The target was a DUF3077 domain-containing protein from Streptomyces, with the sequence: MAGSFSPLFDPDRDGLGYIPPLDQAIERARETLAEKGSANLHDGDEMIRAAYGLAHVLASLLDALDADRAR

The starting nanobody, numbered sequentially along its chain, had the sequence: QVQLQESGGGLVQPGGSLRLSCAASGFISRNDIMNWVRQAPGEGREWVSHIRLRSGSTYYADSVKGRFTIARDNVKNTLYLLMDSLKSDDTAVYYCARERLDSDDGAFTVASWGQGTQVTVSS

Folding the sequences together gives this model.
Amino acid sequence: MAGSFSPLFDPDRDGLGYIPPLDQAIERARETLAEKGSANLHDGDEMIRAAYGLAHVLASLLDALDADRAR
Amino acid sequence: QVQLQESGGGLVQPGGSLRLSCAASGFISRNDIMNWVRQAPGEGREWVSHIRLRSGSTYYADSVKGRFTIARDNVKNTLYLLMDSLKSDDTAVYYCARERLDSDDGAFTVASWGQGTQVTVSS
């Protein structure tokens, strides 16, 4: 199955480029979840886009959480 | 496509003040978040401040809180960073960045970066 796997999310390519404050990262995550948490399961393209957006915001949230804990 | 151009940087003494401007060409959505981000030589990017255009709510890094003020002028389509009580640690290139919620995937991405404006605080 050559070429069957490509990562959905690449943190080097898809990262925000800076770390927002934790409370703002949480707010962004809630916004993305509200927007994509009810994606249409019967639409594969919509599901892939939702997965990408959720992965993106989760990575940012974890970066902000890690930074907050290191203070 | 929105183009961002920073201006207002310069050389200033400690304790001094500067006002940075970020002029936007093109449409900026009320759902955008406008950010100031700075980078000192040999360092990573440090988030400084942002304003959520939808609510007008403003937020600041602890290192600048009480000294810097972010503001916008909707008529001129311009973002400002008013910097007071400047310290040598504030020396950096300052960028404005337009962050948007992508309607297709829900990701928050930086859709536009400015070229940056140099701020140097030196006695």

All structures and binding outcomes described here were computed predictions rather than measurements.

The first variant carried p.Ala107Phe in the binder's CDR3, where alanine had rested against target Tyr52 and His56. Grafting this edit onto the starting baseline loosened its predicted grip on the target. The model could not place the variant with confidence, so its contacts offered no explanation. The loop, as it then stood, may have been unable to accommodate the ring.

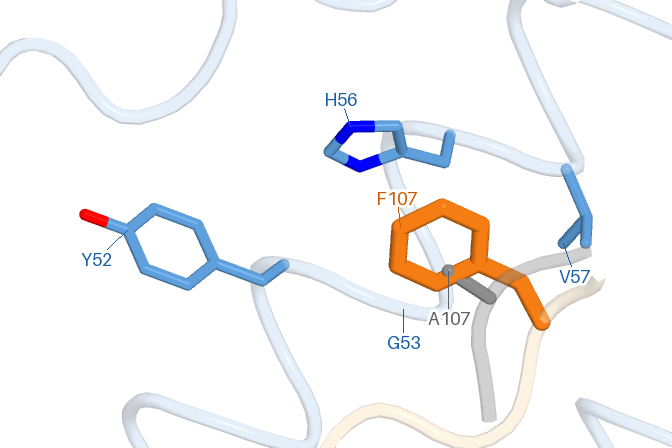
The p.Ala107Phe site, with the old side chain in gray, the new one in orange, and target Tyr52, Gly53, His56 and Val57 in blue. Each close-up shows one of several predicted models, with close polar atoms joined by dashes; a bond that most other predictions lack is treated as absent in the text.

The edit p.Asp105Phe replaced a CDR3 aspartate that lay against target Arg49 and Tyr52. The takeaway was that predicted binding improved, and the variant became the baseline. Phe105 kept the same partners, and its ring plausibly suited the flat faces of arginine and tyrosine better than a small carboxylate had. Elsewhere, binder Asp104 traded its backbone hydrogen bond to target Arg49 for packing, while binder Arg52 and Ala107 stopped packing against target Glu27 and Tyr52, respectively.

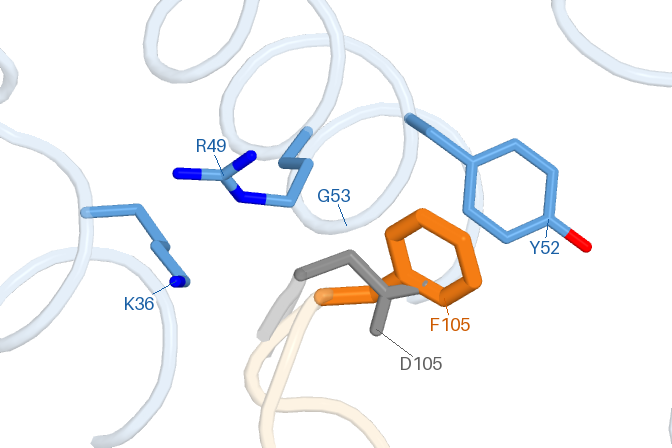
The p.Asp105Phe site with target Lys36, Arg49, Tyr52 and Gly53.

In CDR3, p.Gly106Asp altered a glycine whose backbone was hydrogen-bonded to target Thr32. When binding was modelled, the result was a large loss relative to the baseline. No reliable arrangement of the complex emerged. The position may have needed glycine's small size or backbone freedom, and a negative charge near target Glu35 could have added to the cost.

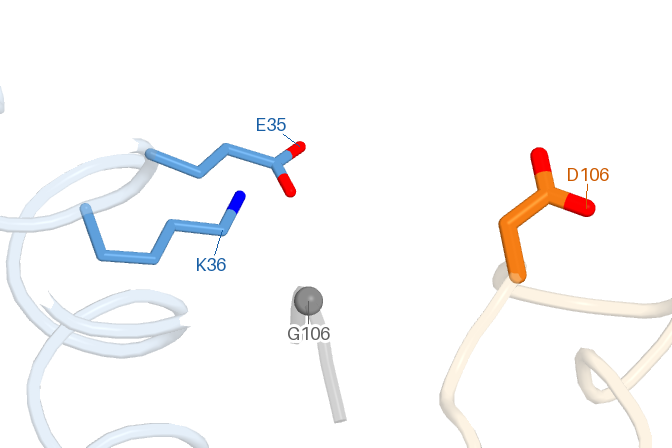
The p.Gly106Asp variant laid onto the earlier design's pose, with target Glu35 and Lys36.

The edit p.Phe108Tyr added a hydroxyl to a CDR3 residue that held target His56 through a backbone hydrogen bond. Per the model, it probably left recognition of the target intact, and the baseline was retained. Tyr108 preserved that bond and leaned against target Arg28, suggesting that the hydroxyl was tolerated but had little to offer.

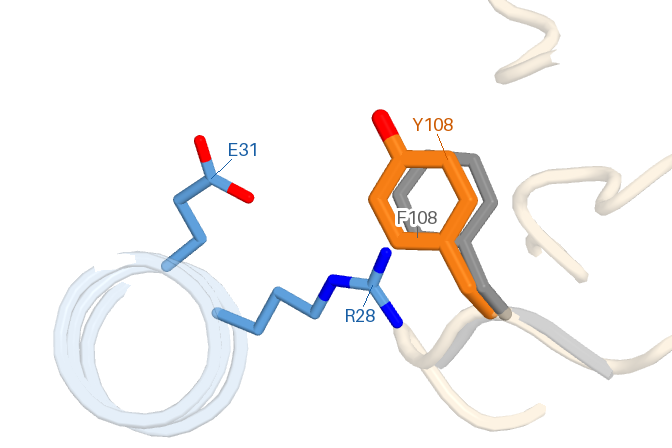
The p.Phe108Tyr site with target Arg28 and Glu31.

With p.Ser103Asn, the change fell on a CDR3 serine that only grazed target Glu35 and Lys36. Introducing it into the baseline left the predicted grip unchanged, and it was not carried forward. Asn103 formed a backbone hydrogen bond to target Lys36, and binder Thr109 came to rest on target His56. Such a backbone bond does not require asparagine, which may explain the lack of benefit.

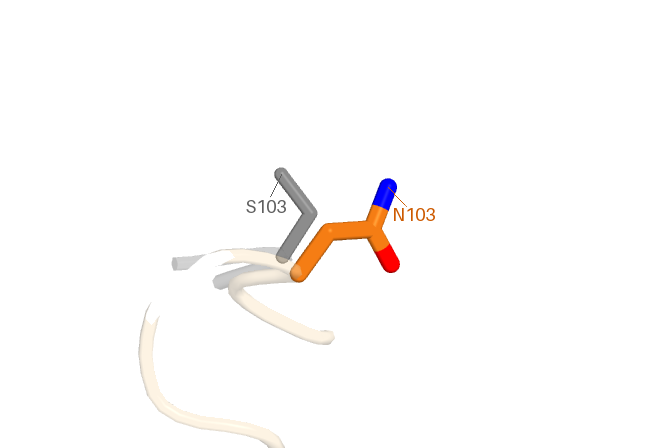
The p.Ser103Asn site, with no target residue close enough to be drawn.

In CDR2, p.Arg52Tyr removed an arginine that hydrogen-bonded to target Gln24 and formed salt bridges with Glu27 and Glu31, despite lying near the target's like-charged Arg28. Here, predicted binding deteriorated sharply. The variant could not be positioned reliably, but the likely cause was that neutral tyrosine could not replace the charge pairing with the glutamates.

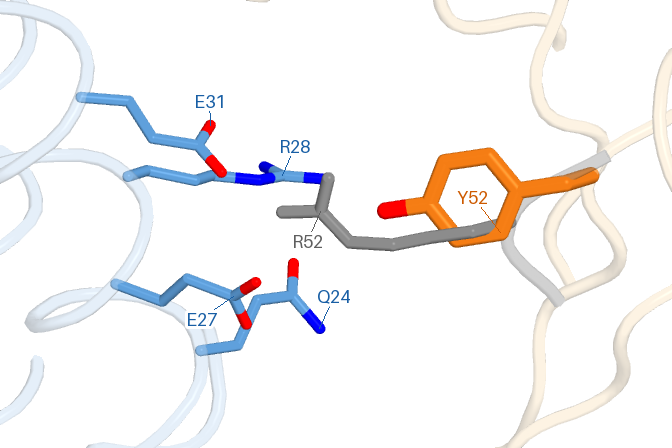
The p.Arg52Tyr site with target Gln24, Glu27, Arg28 and Glu31.

The edit p.Glu99Tyr replaced a CDR3 glutamate that touched target Leu16, hydrogen-bonded to Tyr18 and formed a salt bridge with Arg28. Computed binding showed a large loss against the baseline. No dependable complex was obtained. Tyrosine presumably gave up the pairing with target Arg28 while putting a bulky ring where the carboxylate had fitted.

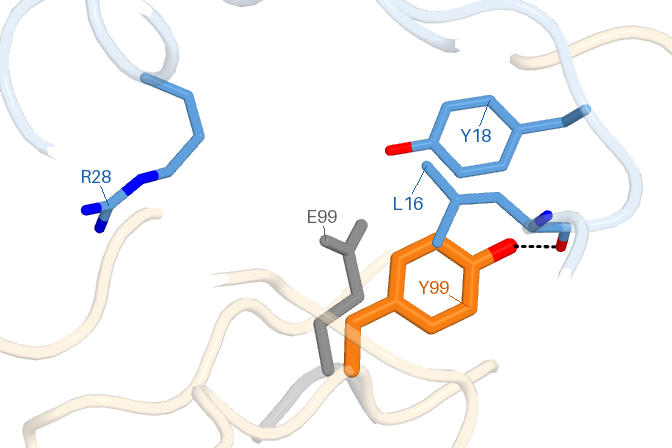
The p.Glu99Tyr site with target Leu16, Tyr18 and Arg28.

The edit p.Gly106Leu put a hydrophobic side chain on the CDR3 residue whose backbone bonded to target Thr32. Following this edit, the binder was expected to bind less tightly than the baseline. Leu106 found no lasting contact with the target. Since both aspartate and leucine fared worse than glycine, the difficulty probably lay in adding a side chain of this size, whatever its polarity.

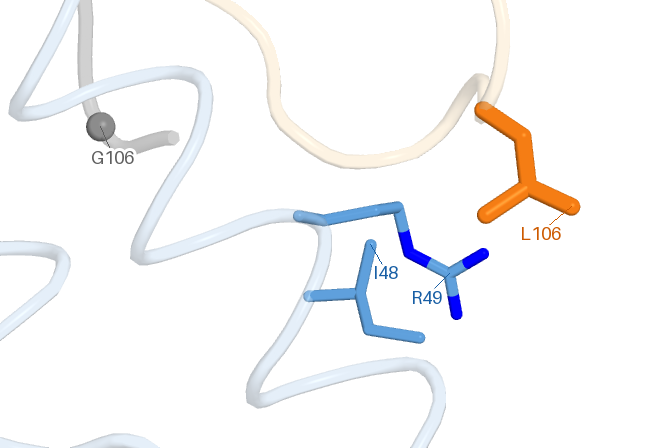
The p.Gly106Leu site, with the old binder laid onto the new pose and target Ile48 and Arg49 drawn.

The next variant carried p.Leu101Trp, at a CDR3 leucine that had no consistent contact with the target. According to the model, the edit enhanced recognition, and it joined p.Asp105Phe in the baseline. Trp101 lay against target Glu31 and Glu35, a helical turn apart. The broad indole probably reached a surface that leucine could not, since even glutamates offer methylene groups for packing.

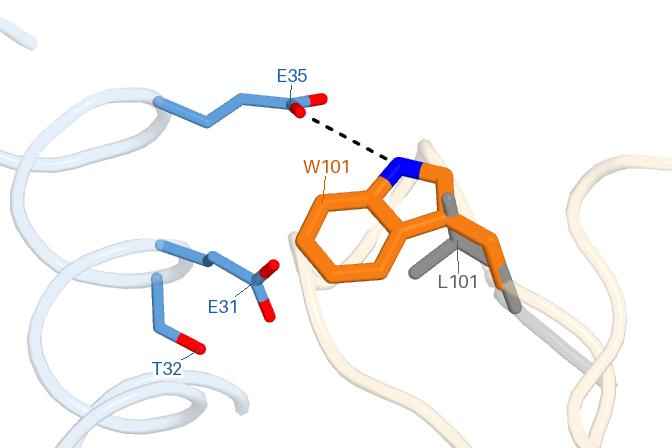
The p.Leu101Trp site with target Glu31, Thr32 and Glu35.

The edit p.Arg52Ile changed the CDR2 arginine, which in this baseline hydrogen-bonded to target Gln24, lay against Glu27 and paired with the charges of Glu27 and Glu31. Per the model, it probably impaired recognition of the target. Ile52 merely brushed Gln24, while binder His50 lost its hydrogen bond to that residue and binder Asn35 its packing against target Tyr18. A short, nonpolar side chain apparently supplied neither the reach nor the charge of arginine.

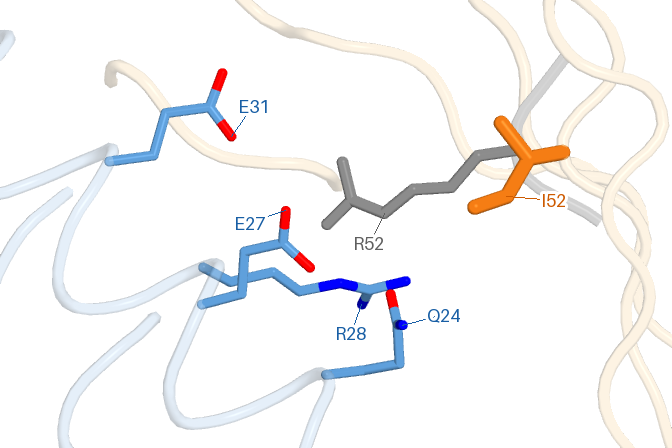
The p.Arg52Ile site with target Gln24, Glu27, Arg28 and Glu31.

Also in CDR2, p.His50Asp replaced a histidine that both hydrogen-bonded to and packed against target Gln24. Placing this edit on the baseline loosened its modelled grip. Asp50 kept a hydrogen bond but not the packing, and a salt bridge between binder framework residue Asp62 and target Arg71 disappeared. Hydrogen bonding alone thus seemed insufficient at this position.

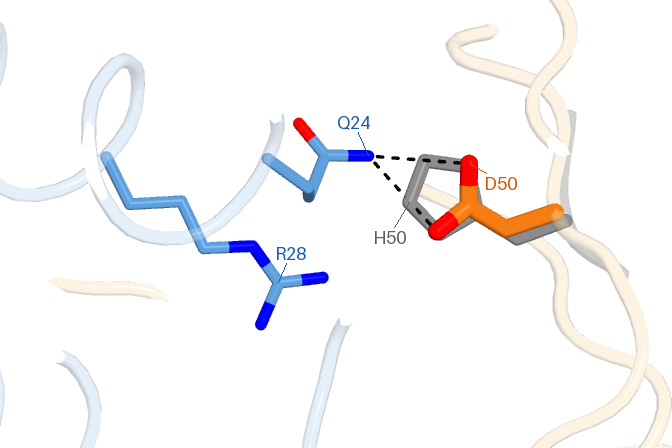
The p.His50Asp site with target Gln24 and Arg28.

The edit p.His50Thr exchanged the same histidine, with its hold on target Gln24, for a small neutral residue. The upshot was that predicted binding deteriorated. Thr50 scarcely reached Gln24, and a new hydrogen bond from binder Tyr59 to target Glu27 did not compensate. Together, the two replacements suggested that the loss of the imidazole ring mattered, whatever the charge of its substitute.

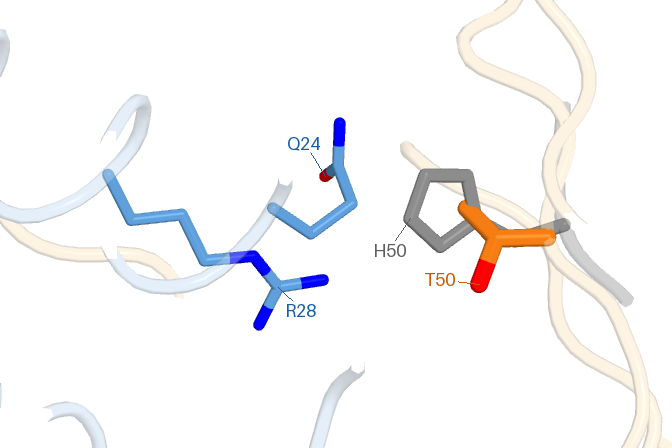
The p.His50Thr site with target Gln24 and Arg28.

The edit p.Tyr59His concerned another CDR2 residue that lay against target Gln24 and hydrogen-bonded to it. When binding was computed, the result was parity with the baseline, which was kept. His59 reproduced both interactions, so either polar ring appeared able to serve.

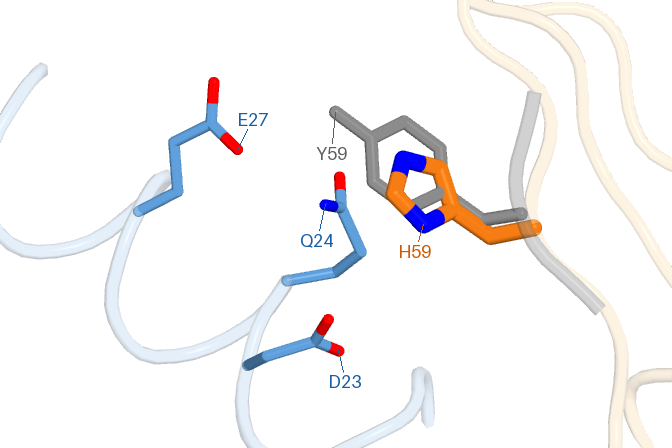
The p.Tyr59His site with target Asp23, Gln24 and Glu27.

The edit p.Arg52Tyr was then applied to the baseline containing Trp101, again removing the arginine that engaged target Gln24, Glu27 and Glu31. After this edit, the binder was predicted to hold the target less tightly. The new tyrosine hydrogen-bonded to Gln24 but could form no salt bridges. Binder His50 also lost its hydrogen bond to Gln24, and binder Glu99 and Trp101 no longer packed against target Leu16 and Glu35, respectively. Every replacement of this arginine thus pointed to a need for its positive charge.

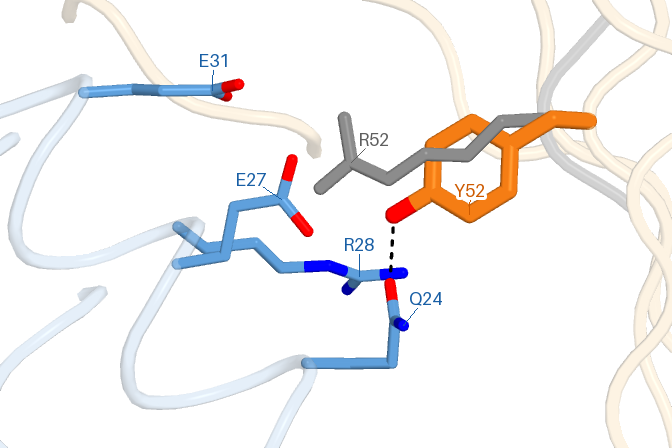
The p.Arg52Tyr site with target Gln24, Glu27, Arg28 and Glu31.

In CDR3, p.Phe105Tyr modified the ring that rested on target Arg49 and Tyr52. By the model's account, recognition probably remained intact, and phenylalanine stayed in the baseline. Tyr105 met the same residues, consistent with the ring providing the useful contact and the hydroxyl adding little.

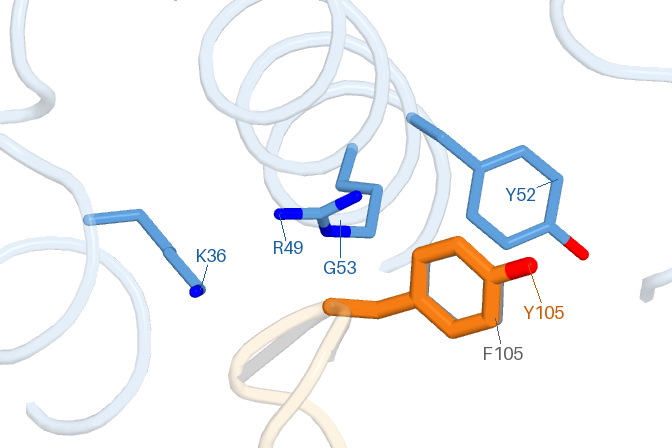
The p.Phe105Tyr site with target Lys36, Arg49, Tyr52 and Gly53.

The edit p.Ala107Phe was tried on the current baseline, where the alanine only skimmed target Thr32, Gly53 and His56. Grafting it onto this background improved the predicted grip, and the variant became the baseline. Phe107 packed against target Tyr52, Gly53 and His56, probably using the space that glycine leaves on a helix surface. Binder Asp104 lost its packing against target Arg49, and binder Phe108 its backbone bond to target His56. The same edit had been unfavorable before Phe105 and Trp101 were present, so its value depended on one or both of them.

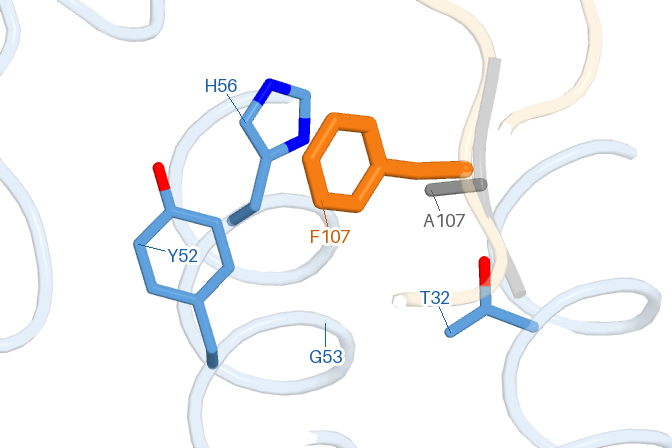
The p.Ala107Phe site with target Thr32, Tyr52, Gly53 and His56.

The edit p.Phe108Arg replaced the adjacent CDR3 ring, which lay against target Arg28. Modelled binding showed a loss relative to the baseline. Arg108 kept that packing and gained a salt bridge with target Glu31, but binder Ser103 lost its backbone bond to target Lys36. That loss, or repulsion from Arg28, may have outweighed the new charge pair.

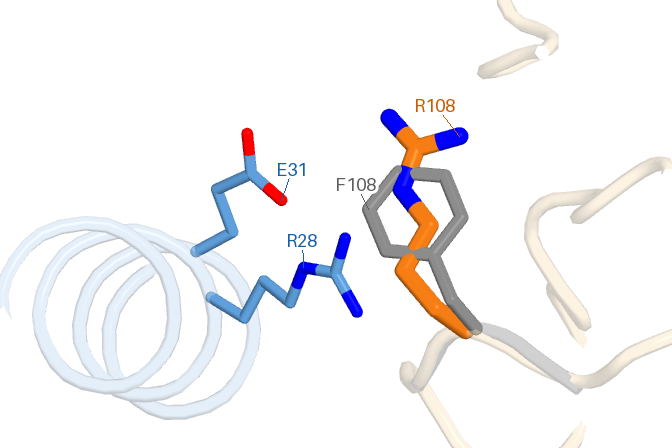
The p.Phe108Arg site with target Arg28 and Glu31.

The edit p.Ser103Glu placed an acid at the CDR3 position whose backbone bonded to target Lys36. Following it, the binder was expected to bind about as tightly as the baseline, which was retained. Glu103 made only glancing contact with target Glu35 and Lys36. As with asparagine, the side chain here seemed to matter little.

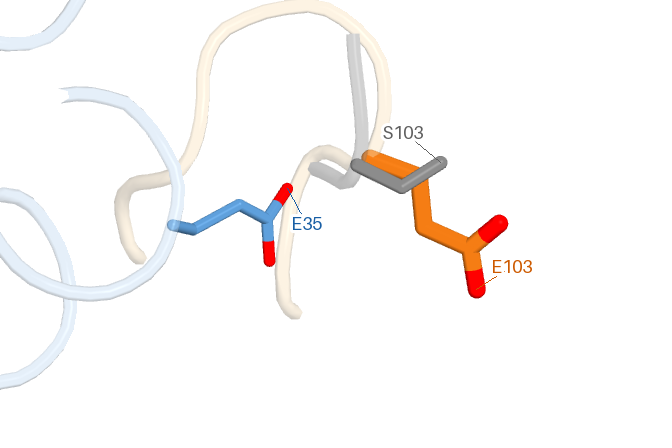
The p.Ser103Glu site with target Glu35.

The best design overall combined p.Leu101Trp, p.Asp105Phe and p.Ala107Phe. It was predicted to bind far better than the starting nanobody, although its interface was modelled with only moderate confidence.

Its sequence was: QVQLQESGGGLVQPGGSLRLSCAASGFISRNDIMNWVRQAPGEGREWVSHIRLRSGSTYYADSVKGRFTIARDNVKNTLYLLMDSLKSDDTAVYYCARERWDSDFGFFTVASWGQGTQVTVSS

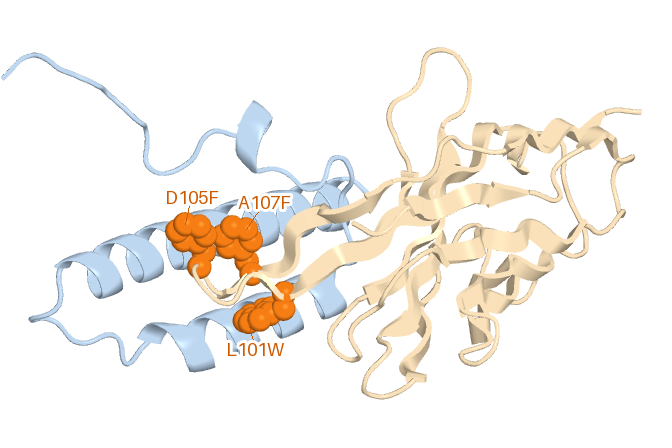
The whole final complex, with the target in pale blue, the binder in pale orange and the side chains that differ from the start as orange spheres.

Taken together, the predictions favored a binder that laid aromatic CDR3 side chains on the target's helical surface: Trp101 against Glu31 and Glu35, phenylalanine or tyrosine at 105 against Arg49 and Tyr52, and, with Trp101 and Phe105 present, Phe107 over Tyr52, Gly53 and His56. They also favored complementary charges, with binder Arg52 facing target Glu27 and Glu31 and binder Glu99 facing target Arg28. Binder His50 was preferred against target Gln24, as were glycine at binder position 106 and an uncharged ring at 108. Binder Asn35, Val37, Trp47, Val110 and Trp113 surrounded target Tyr18, but their importance went untested.

Binder position 59 accepted tyrosine or histidine, and position 103 accepted serine, asparagine or glutamate. The predictions disfavored neutral replacements for Arg52, tyrosine in place of Glu99, smaller residues at 50, added bulk at 106 and arginine at 108. Rings were expected to help where they found a surface to cover, but not where they displaced a salt bridge.